A nanobody against a MoaD/ThiS family protein: what the interface asks for

Our target is a MoaD/ThiS family protein from Bacillota, possibly one domain of a longer chain. Members of this family are small sulfur carriers with a ubiquitin-like fold.

Target sequence: MAKVKFLPPLNQKTTKELFEIEADTLLELCLLLMEKFRLPNTLFFSPCGGLSKDIVILVNRRNAHTLKGLETDLNQDTEVLVMRYFVGG

The binder is a nanobody of 124 residues, numbered sequentially along the chain.

Starting design: QVQLQQSGGGLVQAGGSLRLSCAASGRTDSIKASGWFRQAPGKEREFVGGIYILVGYTTYADSVRGRFTISRDDAKATVYLQMNSLKPEDTAVYYCATTSRNRIRRPHDPYLIWGQGTQVTVSS

Predicted structure:
């Protein structure tokens, strides 16, 4: 099970607590998070089906874009941090 | 519940192509992911590729990436596996699978519903 944490302000719509979830890839994780917290698919996915440019996901402290994106493998030692890009000021 | 009917398969020479079909019936609106697995004699069943229905995202095992393509016909609740540039090592029984969960990659997942299997044989 991967360990997942949301950062503010996104954690106000989801949870402030660290939790575990069982997923084999980042894509599966995103779909499971959508279901668990009733989040819109546009939060995680672009219209083309790739990872949204408005979300930042760190897998073991590395940006998913520098890894395999949605195909990034997850395991029980994986820590995932989820936040939105802060645009502006 | 969901039932799966596979079609396609057969014997083809190396370099050739085949298209497999997997038609779902029953509670098809409950399907969240579909995929393809294969099992060669004496080997464990392995993931070939899958499609996550909500987002239309397809993924593939490294051994078939670039040669196999998954597509879907929503009106027929049917998923296809187009296999190009076939090699003798692709010889196996191919199984389609579907699930009401967004987890399709593990062959031992208890939520997978399986098709009956179809033999694909690639000769030299």
């Amino acid at each position: 099970m991967a360990k997942v944490k949301f950062l503010p302000p996104l954690n106000q719509k989801t949870t402030k607590e660290l939790f575990e979830i069982e997923a084999d890839t980042l894509l599966e994780l995103c779909l499971l998070l959508m279901e668990k917290f009733r989040l819109p698919n546009t939060l995680f996915f672009s219209p083309c089906g790739g990872l949204s440019k408005d979300i930042v996901i760190l897998v073991n402290r590395r940006n998913a874009h520098t890894l395999k994106g949605l195909e990034t493998d997850l395991n029980q030692d994986t820590e995932v941090l989820v936040m939105r890009y802060f645009v502006g000021g | 519940q969901v039932q799966l009917q596979q079609s396609g398969g057969g014997l083809v020479q190396a370099g050739g192509s085949l298209r497999l079909s997997c038609a779902a019936s029953g509670r098809t609106d409950s399907i969240k992911a579909s995929g393809w697995f294969r099992q060669a004699p004496g080997k464990e069943r392995e993931f070939v590729g899958g499609i996550y229905i909500l987002v239309g995202y397809t993924t593939y095992a490294d051994s078939v990436r670039g040669r196999f393509t998954i597509s879907r016909d929503d009106a027929k609740a049917t998923v296809y596996l187009q296999m190009n540039s076939l090699k003798p090592e692709d010889t196996a029984v191919y199984y389609c699978a579907t699930t009401s969960r967004n987890r399709i990659r593990r062959p031992h997942d208890p939520y997978l519903i399986w098709g009956q299997g179809t033999q694909v044989t690639v000769s030299s």

The starting design sat on a target helix carrying L27, E28, L31, L32 and E35, and on the loops beside it, which hold E22, D24, T25, F45, G49, L70 and E71. That surface offers a greasy strip with acidic residues around it. CDR2 covered much of the strip: Y52 packed on L27, E28 and L31 and hydrogen-bonded to E28, V55 lay against L31 and F45, and Y57 reached L27, G49 and L70. CDR3 brought the charge. Its R103 paired with E22, D24 and E28, and R106 with D24, while R105 packed on T25, N102 met L31 and E35, and the backbone of I104 hydrogen-bonded to E28. K32 in CDR1 paired with E35, and T59 and R65 both engaged E71.

Nothing here was tested at the bench: the structures are models, and each effect on binding is a computed estimate. Each variant was built on the template, meaning the best design so far, and replaced it only if it ranked better.

1. The first variant combined G to D at position 56 in CDR2 with N to H at position 102 in CDR3. It was computed to be favorable and became the template. D56 touched nothing on the target, as G56 had not. N102 had packed on target L31 and hydrogen-bonded to E35; H102 gave up that bond and packed on L31 and L32. The larger ring may suit the leucines better, but the two substitutions were not separated.

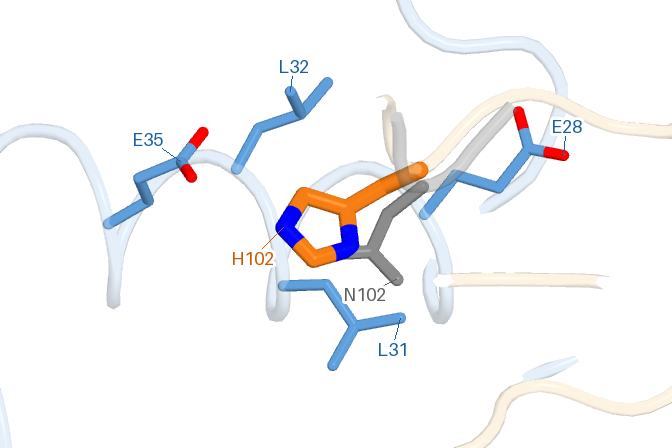
Close-up of N102H, with the old side chain in gray, the new one in orange and target residues E28, L31, L32 and E35 in blue. Each close-up shows one of several predicted models, with close polar atoms joined by dashes; a bond that most other predictions lack is treated as absent in the text.

2. Next came L to V at position 54, Y to D at 57, R to S at 103 and R to Y at 106. Predicted affinity decreased sharply, and the template stayed. The model settled on no trustworthy pose, so the new contacts are unknown. In the template, R103 and R106 paired with target acids E22 and D24, and Y57 packed on L27, L70 and E71 and hydrogen-bonded to E71. Removing two positive charges and adding a negative one probably hurt beside so many acids.

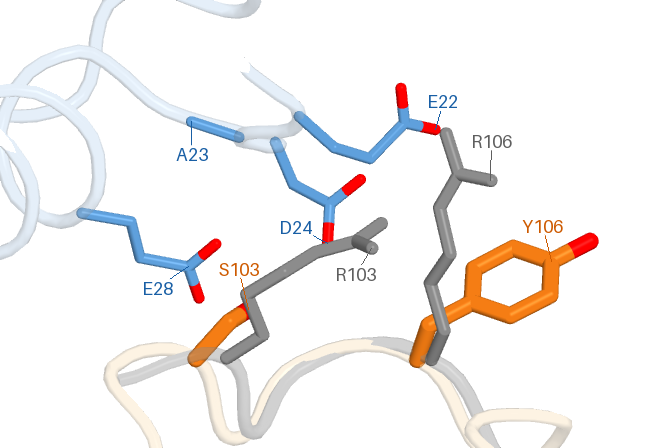
Close-up of R106Y and R103S, laid onto the earlier design's pose, with target residues E22, A23, D24 and E28.

3. This variant carried Y to Q at position 52, Y to F at 57 and R to E at 103. It was computed to be unfavorable, leaving the template unchanged. Q52 still packed on target L27 and L31 but lost its contacts with E28. F57 kept the packing, adding G50, without the hydrogen bond to E71. E103 found T25 and L27, yet its negative charge sat close to E28, a likely source of repulsion.

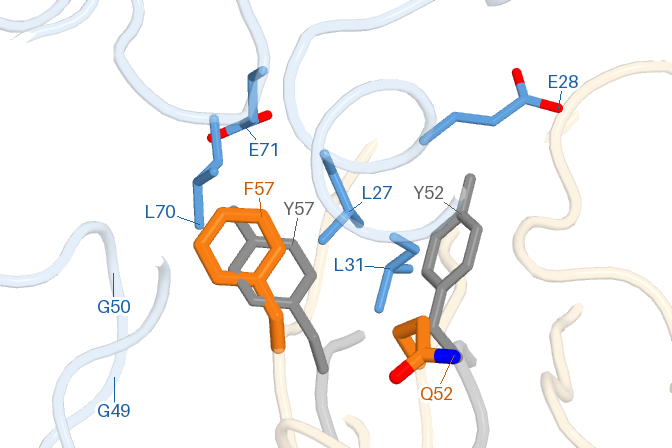
Close-up of Y57F and Y52Q, with target residues L27, E28, L31, G49, G50, L70 and E71.

4. Here S became T at position 34 in CDR1, L became A at 54 and H became Y at 102. Predicted affinity was essentially unchanged, so the template was kept. T34 was away from the target, and A54 lost only L54's marginal contact with L31 and M34. Y102 held on to L31 and L32 and added E28, while R103 stopped packing on E28. Another aromatic ring seems able to serve at position 102.

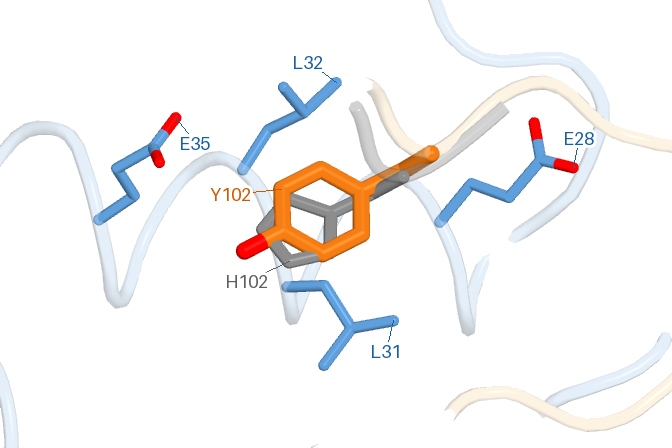
Close-up of H102Y, with target residues E28, L31, L32 and E35.

5. The substitutions were Y to I at position 52, R to G at 103 and R to E at 106. The combination was computed to be strongly unfavorable, and the template stood. No dependable pose emerged. At stake were Y52's packing and hydrogen bond at target E28, and the pairing of both arginines with acids. I52 cannot make a side-chain hydrogen bond, and E106 would bring negative charge towards D24; either could have contributed.

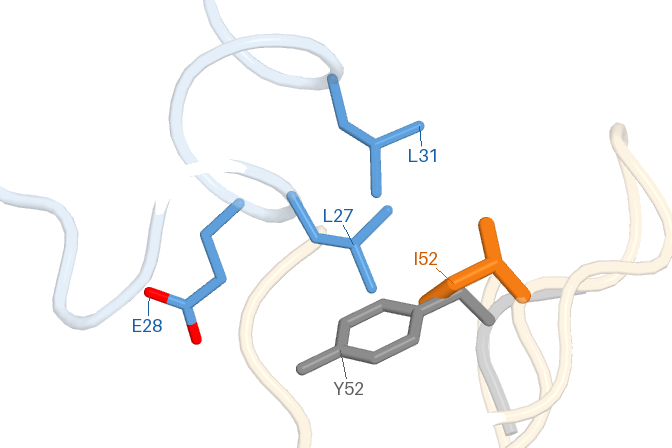
Close-up of Y52I, with target residues L27, E28 and L31.

6. Two positions changed: T to M at 58 in CDR2, and R to Y at 105 in CDR3. Predicted affinity decreased, and the template remained. M58 only grazed target E71, just as T58 had. R105 had packed on T25; Y105 packed on D24 instead, and its backbone gained a hydrogen bond to E28. Those contacts do not account for the drop, though losing a positive charge near acids is a possible cause.

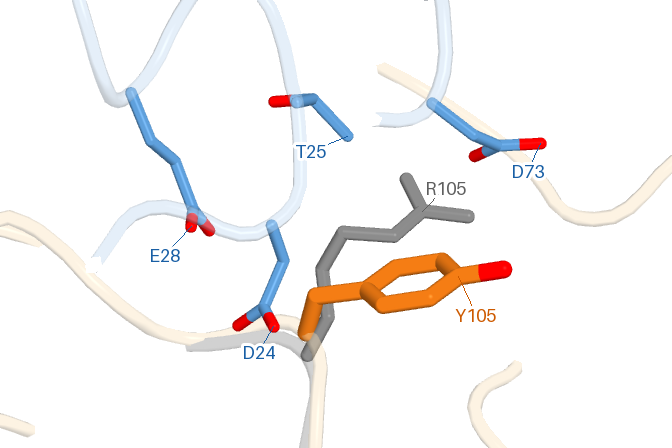
Close-up of R105Y, with target residues D24, T25, E28 and D73.

7. The next set was Y to E at position 52, L to M at 54, Y to K at 57 and R to T at 106. It was computed to be strongly unfavorable, so the template did not move. The model gave no pose to rely on. E52 would place a negative charge where Y52 had met target E28, and T106 could not replace the charge R106 offered D24. K57 brought a positive charge towards E71, but gave up the aromatic ring.

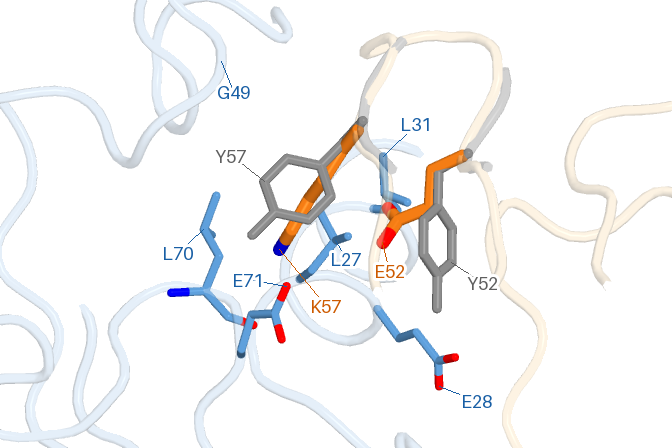
Close-up of Y57K and Y52E, laid onto the earlier design's pose, with target residues L27, E28, L31, G49, L70 and E71.

8. This one paired Y to L at position 52 with V to F at 55 and H to V at 102. Predicted affinity fell by a wide margin, and the template was retained. Again there was no reliable pose. All three template residues had packed on target L31, with V55 also reaching F45 and H102 reaching L32. Every replacement was greasy, so hydrophobicity alone was apparently not enough; L52, for one, cannot hydrogen-bond to E28 through its side chain.

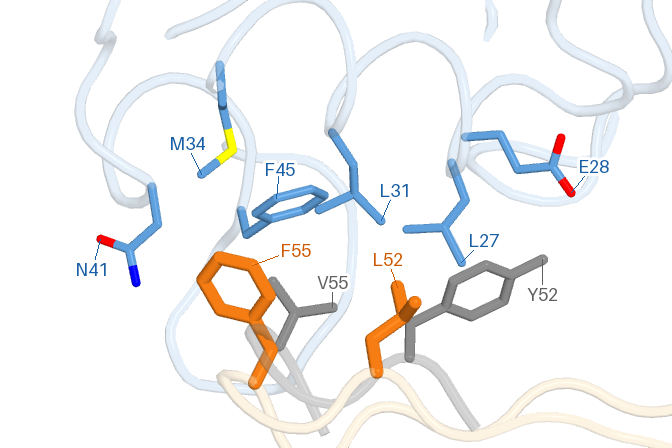
Close-up of V55F and Y52L, with target residues L27, E28, L31, M34, N41 and F45.

9. Three substitutions followed: D to S at position 29 and S to T at 34, both in CDR1, and Y to D at 111 in CDR3. Together they were computed to be favorable, and the variant became the new template. None of the three residues touched the target before or after. The one gain was a salt bridge from R105 to target E71. How these distant changes helped is not evident from the contacts.

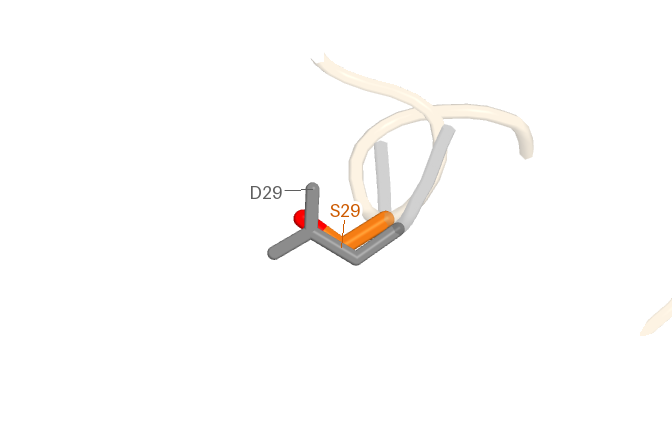
Close-up of D29S, with no target residue near enough to be drawn.

10. L to I at position 54, V to L at 55 and R to H at 103 were tried together. Predicted affinity decreased, and the template held. I54 and L55 kept their predecessors' contacts. H103 packed on target E22 and hydrogen-bonded to its backbone, but the salt bridges to E22 and D24 were gone. New contacts from K32 and H102 to E35 did not make up the difference. The weaker positive character of histidine is a plausible reason.

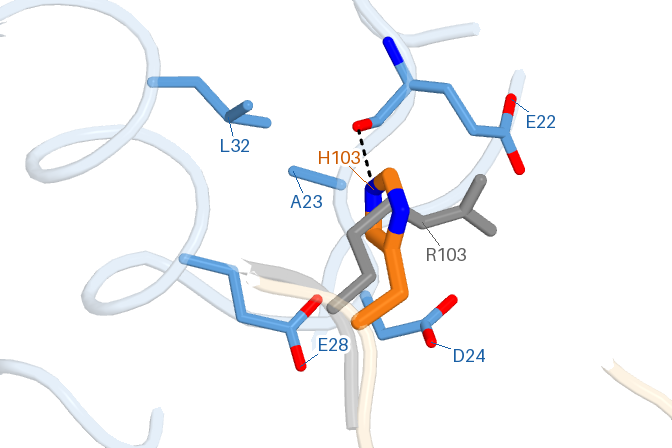
Close-up of R103H, with target residues E22, A23, D24, E28 and L32.

11. Both changes here put tyrosine in place of a basic residue: K to Y at position 32 and R to Y at 105. The result was computed to be strongly unfavorable, and the template stayed. Y32 packed on target L31, and Y105 hydrogen-bonded to D24 and E28. However, R105's salt bridge to E71 vanished, and Y52 lost its contacts with E28. Two fewer positive charges probably suited this acidic surface poorly.

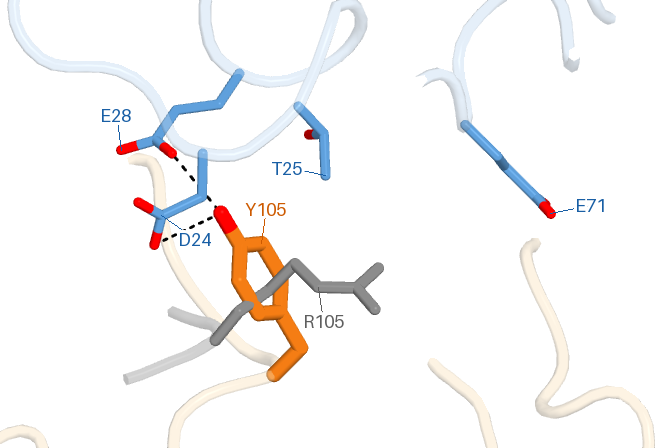
Close-up of R105Y, with target residues D24, T25, E28 and E71.

12. The variant held Y to E at position 52, L to I at 54 and R to G at 106. Predicted affinity dropped steeply, and the template was not replaced. No pose could be trusted. R106 had paired with target E22 and D24, which G106 cannot do, and E52 would face E28 with like charge. I54 is a less likely culprit, having kept its contacts in an earlier variant.

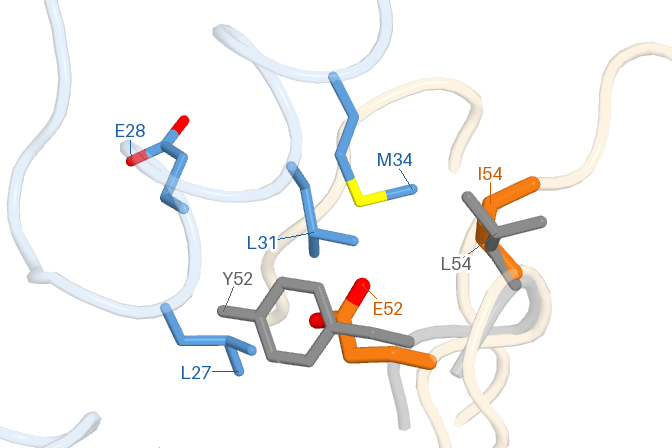
Close-up of Y52E and L54I, with target residues L27, E28, L31 and M34.

13. Four positions changed: L to R at 54, Y to I at 57, R to S at 103 and R to L at 105. The set was computed to be unfavorable, so the template carried on. The binder adopted a different pose, in which R54 paired with target D24 and E28 while I57 packed on L31, L32 and E35. S103 and L105 contributed almost nothing. One new arginine evidently did not compensate for the rest, though the shifted pose blurs any residue-by-residue reading.

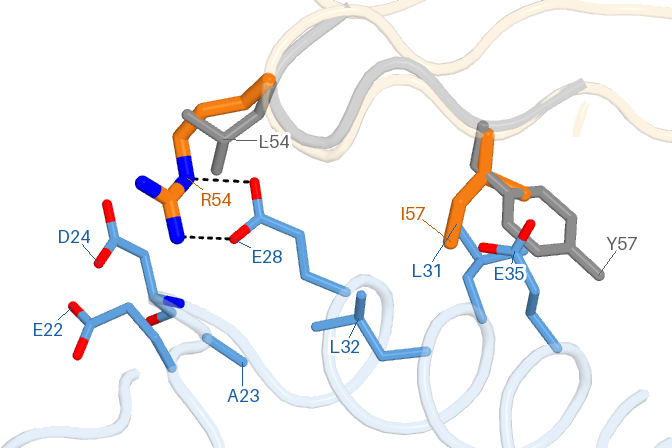
Close-up of Y57I and L54R, with the old binder laid onto the new pose and target residues E22, A23, D24, E28, L31, L32 and E35.

14. Three neighbors in CDR2 were altered: Y to F at position 52, Y to L at 57 and T to D at 58. Predicted affinity decreased greatly, and the template was unchanged. F52 packed on target L27, E28 and L31 exactly as Y52 had, but without the hydrogen bond to E28. L57 kept L27 and lost both L70 and the hydrogen bond to E71. The lost polar contacts, and a new negative charge at 58, may each have counted.

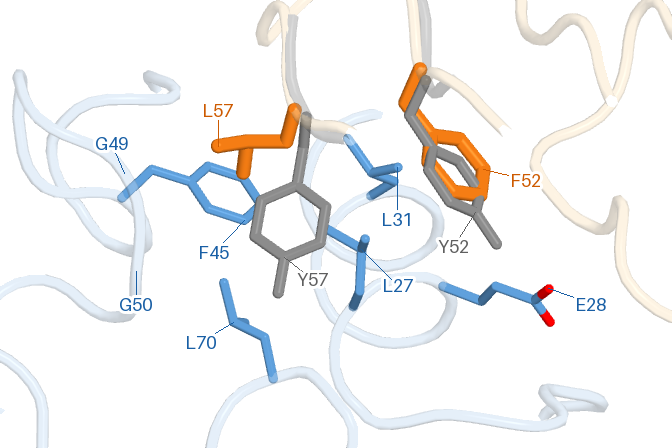
Close-up of Y57L and Y52F, with target residues L27, E28, L31, F45, G49, G50 and L70.

15. L to A at position 54, Y to I at 57 and R to G at 103 made up this variant. It was computed to be strongly unfavorable, and the template survived. I57 packed on target L27, F45 and G49 but could not hydrogen-bond to E71, and G103 merely brushed E28. K32 paired with E35 and D62 with K68, without rescuing the design. Losing R103's charge and bulk likely mattered.

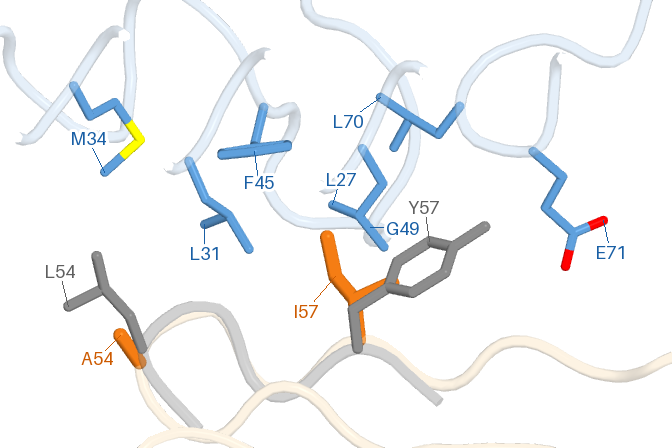
Close-up of Y57I and L54A, with target residues L27, L31, M34, F45, G49, L70 and E71.

16. The substitutions were S to D at position 29, I to L at 53, T to I at 58 and H to D at 108. Predicted affinity barely moved, and the template was kept. Positions 29, 53 and 108 had no target contact, and I58 still only skimmed E71. Salt bridges from R105 to target E71, and from R106 to E22 and D24, disappeared from the model, yet the prediction hardly changed. The contacts leave that unexplained.

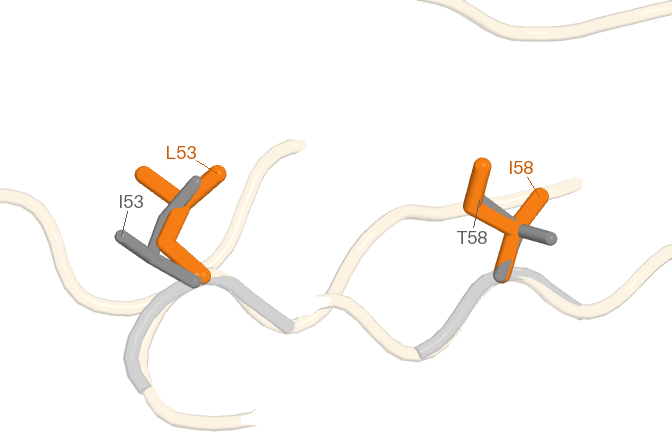
Close-up of T58I and I53L, with no target residue near enough to be drawn.

17. T to L at position 58 and T to V at 59 were joined by T to S at 99 and D to S at 109, both in CDR3. Predicted affinity increased, and this variant became the template. V59 traded a hydrogen bond to target E71 for packing on it, and S109 hydrogen-bonded to D24. L54 now packed on L31, and R106 paired with D73, although R105 lost its salt bridge to E71. Removing D109's negative charge near D24 may have helped, but no single edit was isolated.

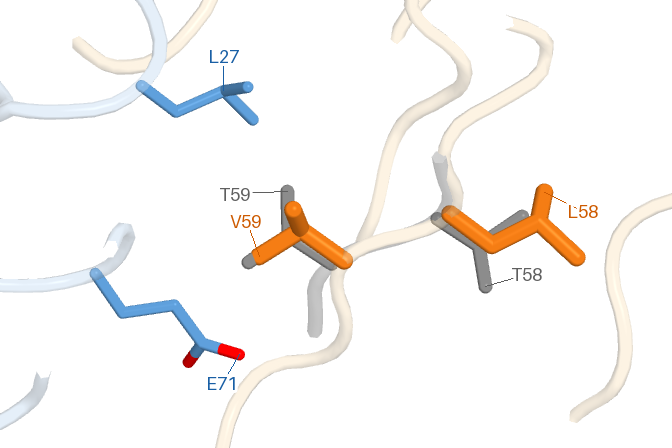
Close-up of T59V and T58L, with target residues L27 and E71.

18. Only two positions differed: V to I at 55 and R to E at 103. The pair was computed to be strongly unfavorable, and the template stayed. I55 packed on target L31 and F45 just as V55 had. E103 retained only packing on E28, losing E22, L32 and the salt bridge to D24. That points towards position 103, where a negative charge among acids would be expected to repel.

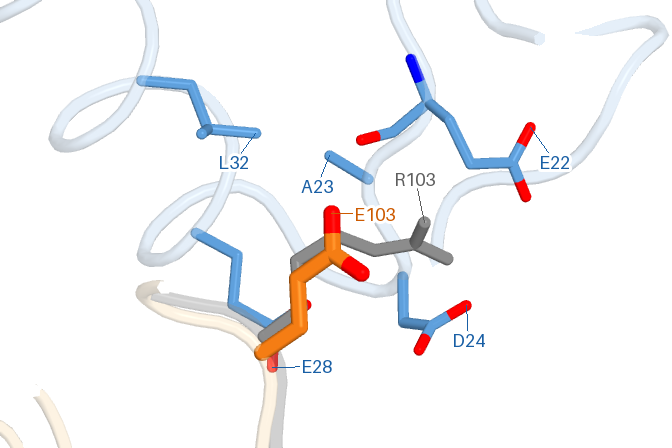
Close-up of R103E, with target residues E22, A23, D24, E28 and L32.

19. This variant brought Y to W at position 52, R to M at 101, H to I at 102 and I to L at 104. Predicted affinity decreased markedly, and the template stood. W52 packed on target L27 and L31 but lost both the packing and the hydrogen bond at E28. I102 kept the leucines and added E28, and L104 preserved the backbone hydrogen bond to E28. A larger aromatic ring apparently did not replace tyrosine's mix of ring and polar group.

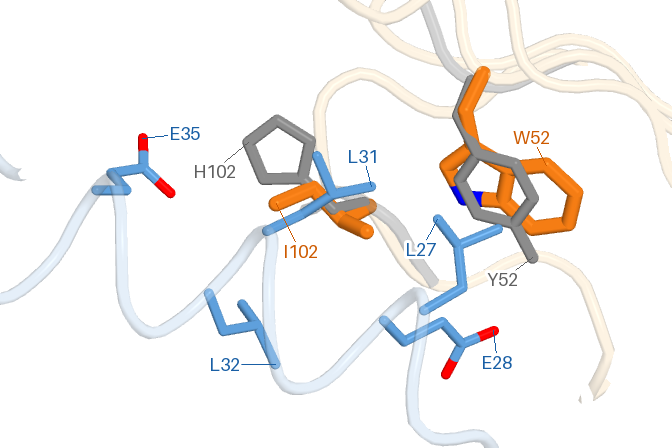
Close-up of H102I and Y52W, with target residues L27, E28, L31, L32 and E35.

The variant from paragraph 17 therefore finished as the best design, with predicted affinity far above that of the starting design.

Final design: QVQLQQSGGGLVQAGGSLRLSCAASGRTSSIKATGWFRQAPGKEREFVGGIYILVDYLVYADSVRGRFTISRDDAKATVYLQMNSLKPEDTAVYYCATSSRHRIRRPHSPDLIWGQGTQVTVSS

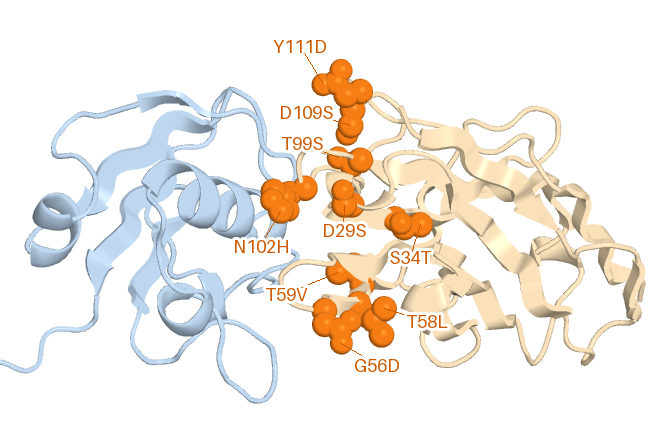
The whole final complex, target in pale blue and binder in pale orange, with side chains that differ from the start as orange spheres.

What does this target want from a binder? The predictions favor an aromatic, polar residue at 52, beside L27, E28 and L31. Seven variants replaced Y52, with Q, I, E, L, F or W, and all ranked lower. Y57 fits the same description near L27, L70 and E71, and its replacements also lost. Because those edits always came in company, their separate costs remain uncertain.

The predictions also favor keeping arginine at 103 and 106, facing the acids E22, D24, E28 and D73. Every variant lacking either one lost ground. Basic residues at 105 and 32 look useful too, on thinner evidence. At 102, histidine or tyrosine against L31 and L32 seems suitable, while V and I appeared only in losing sets. V55 is best left alone, though its own share was never isolated, and position 54 tolerated alanine in one neutral set.

Above all, avoid acidic side chains at 52, 57, 103 and 106, where the target is itself acidic. Aspartate was accepted at 56 and 111, which touch nothing. At the edge of CDR2, L58 and V59 belonged to a winning set, so greasy residues are acceptable there.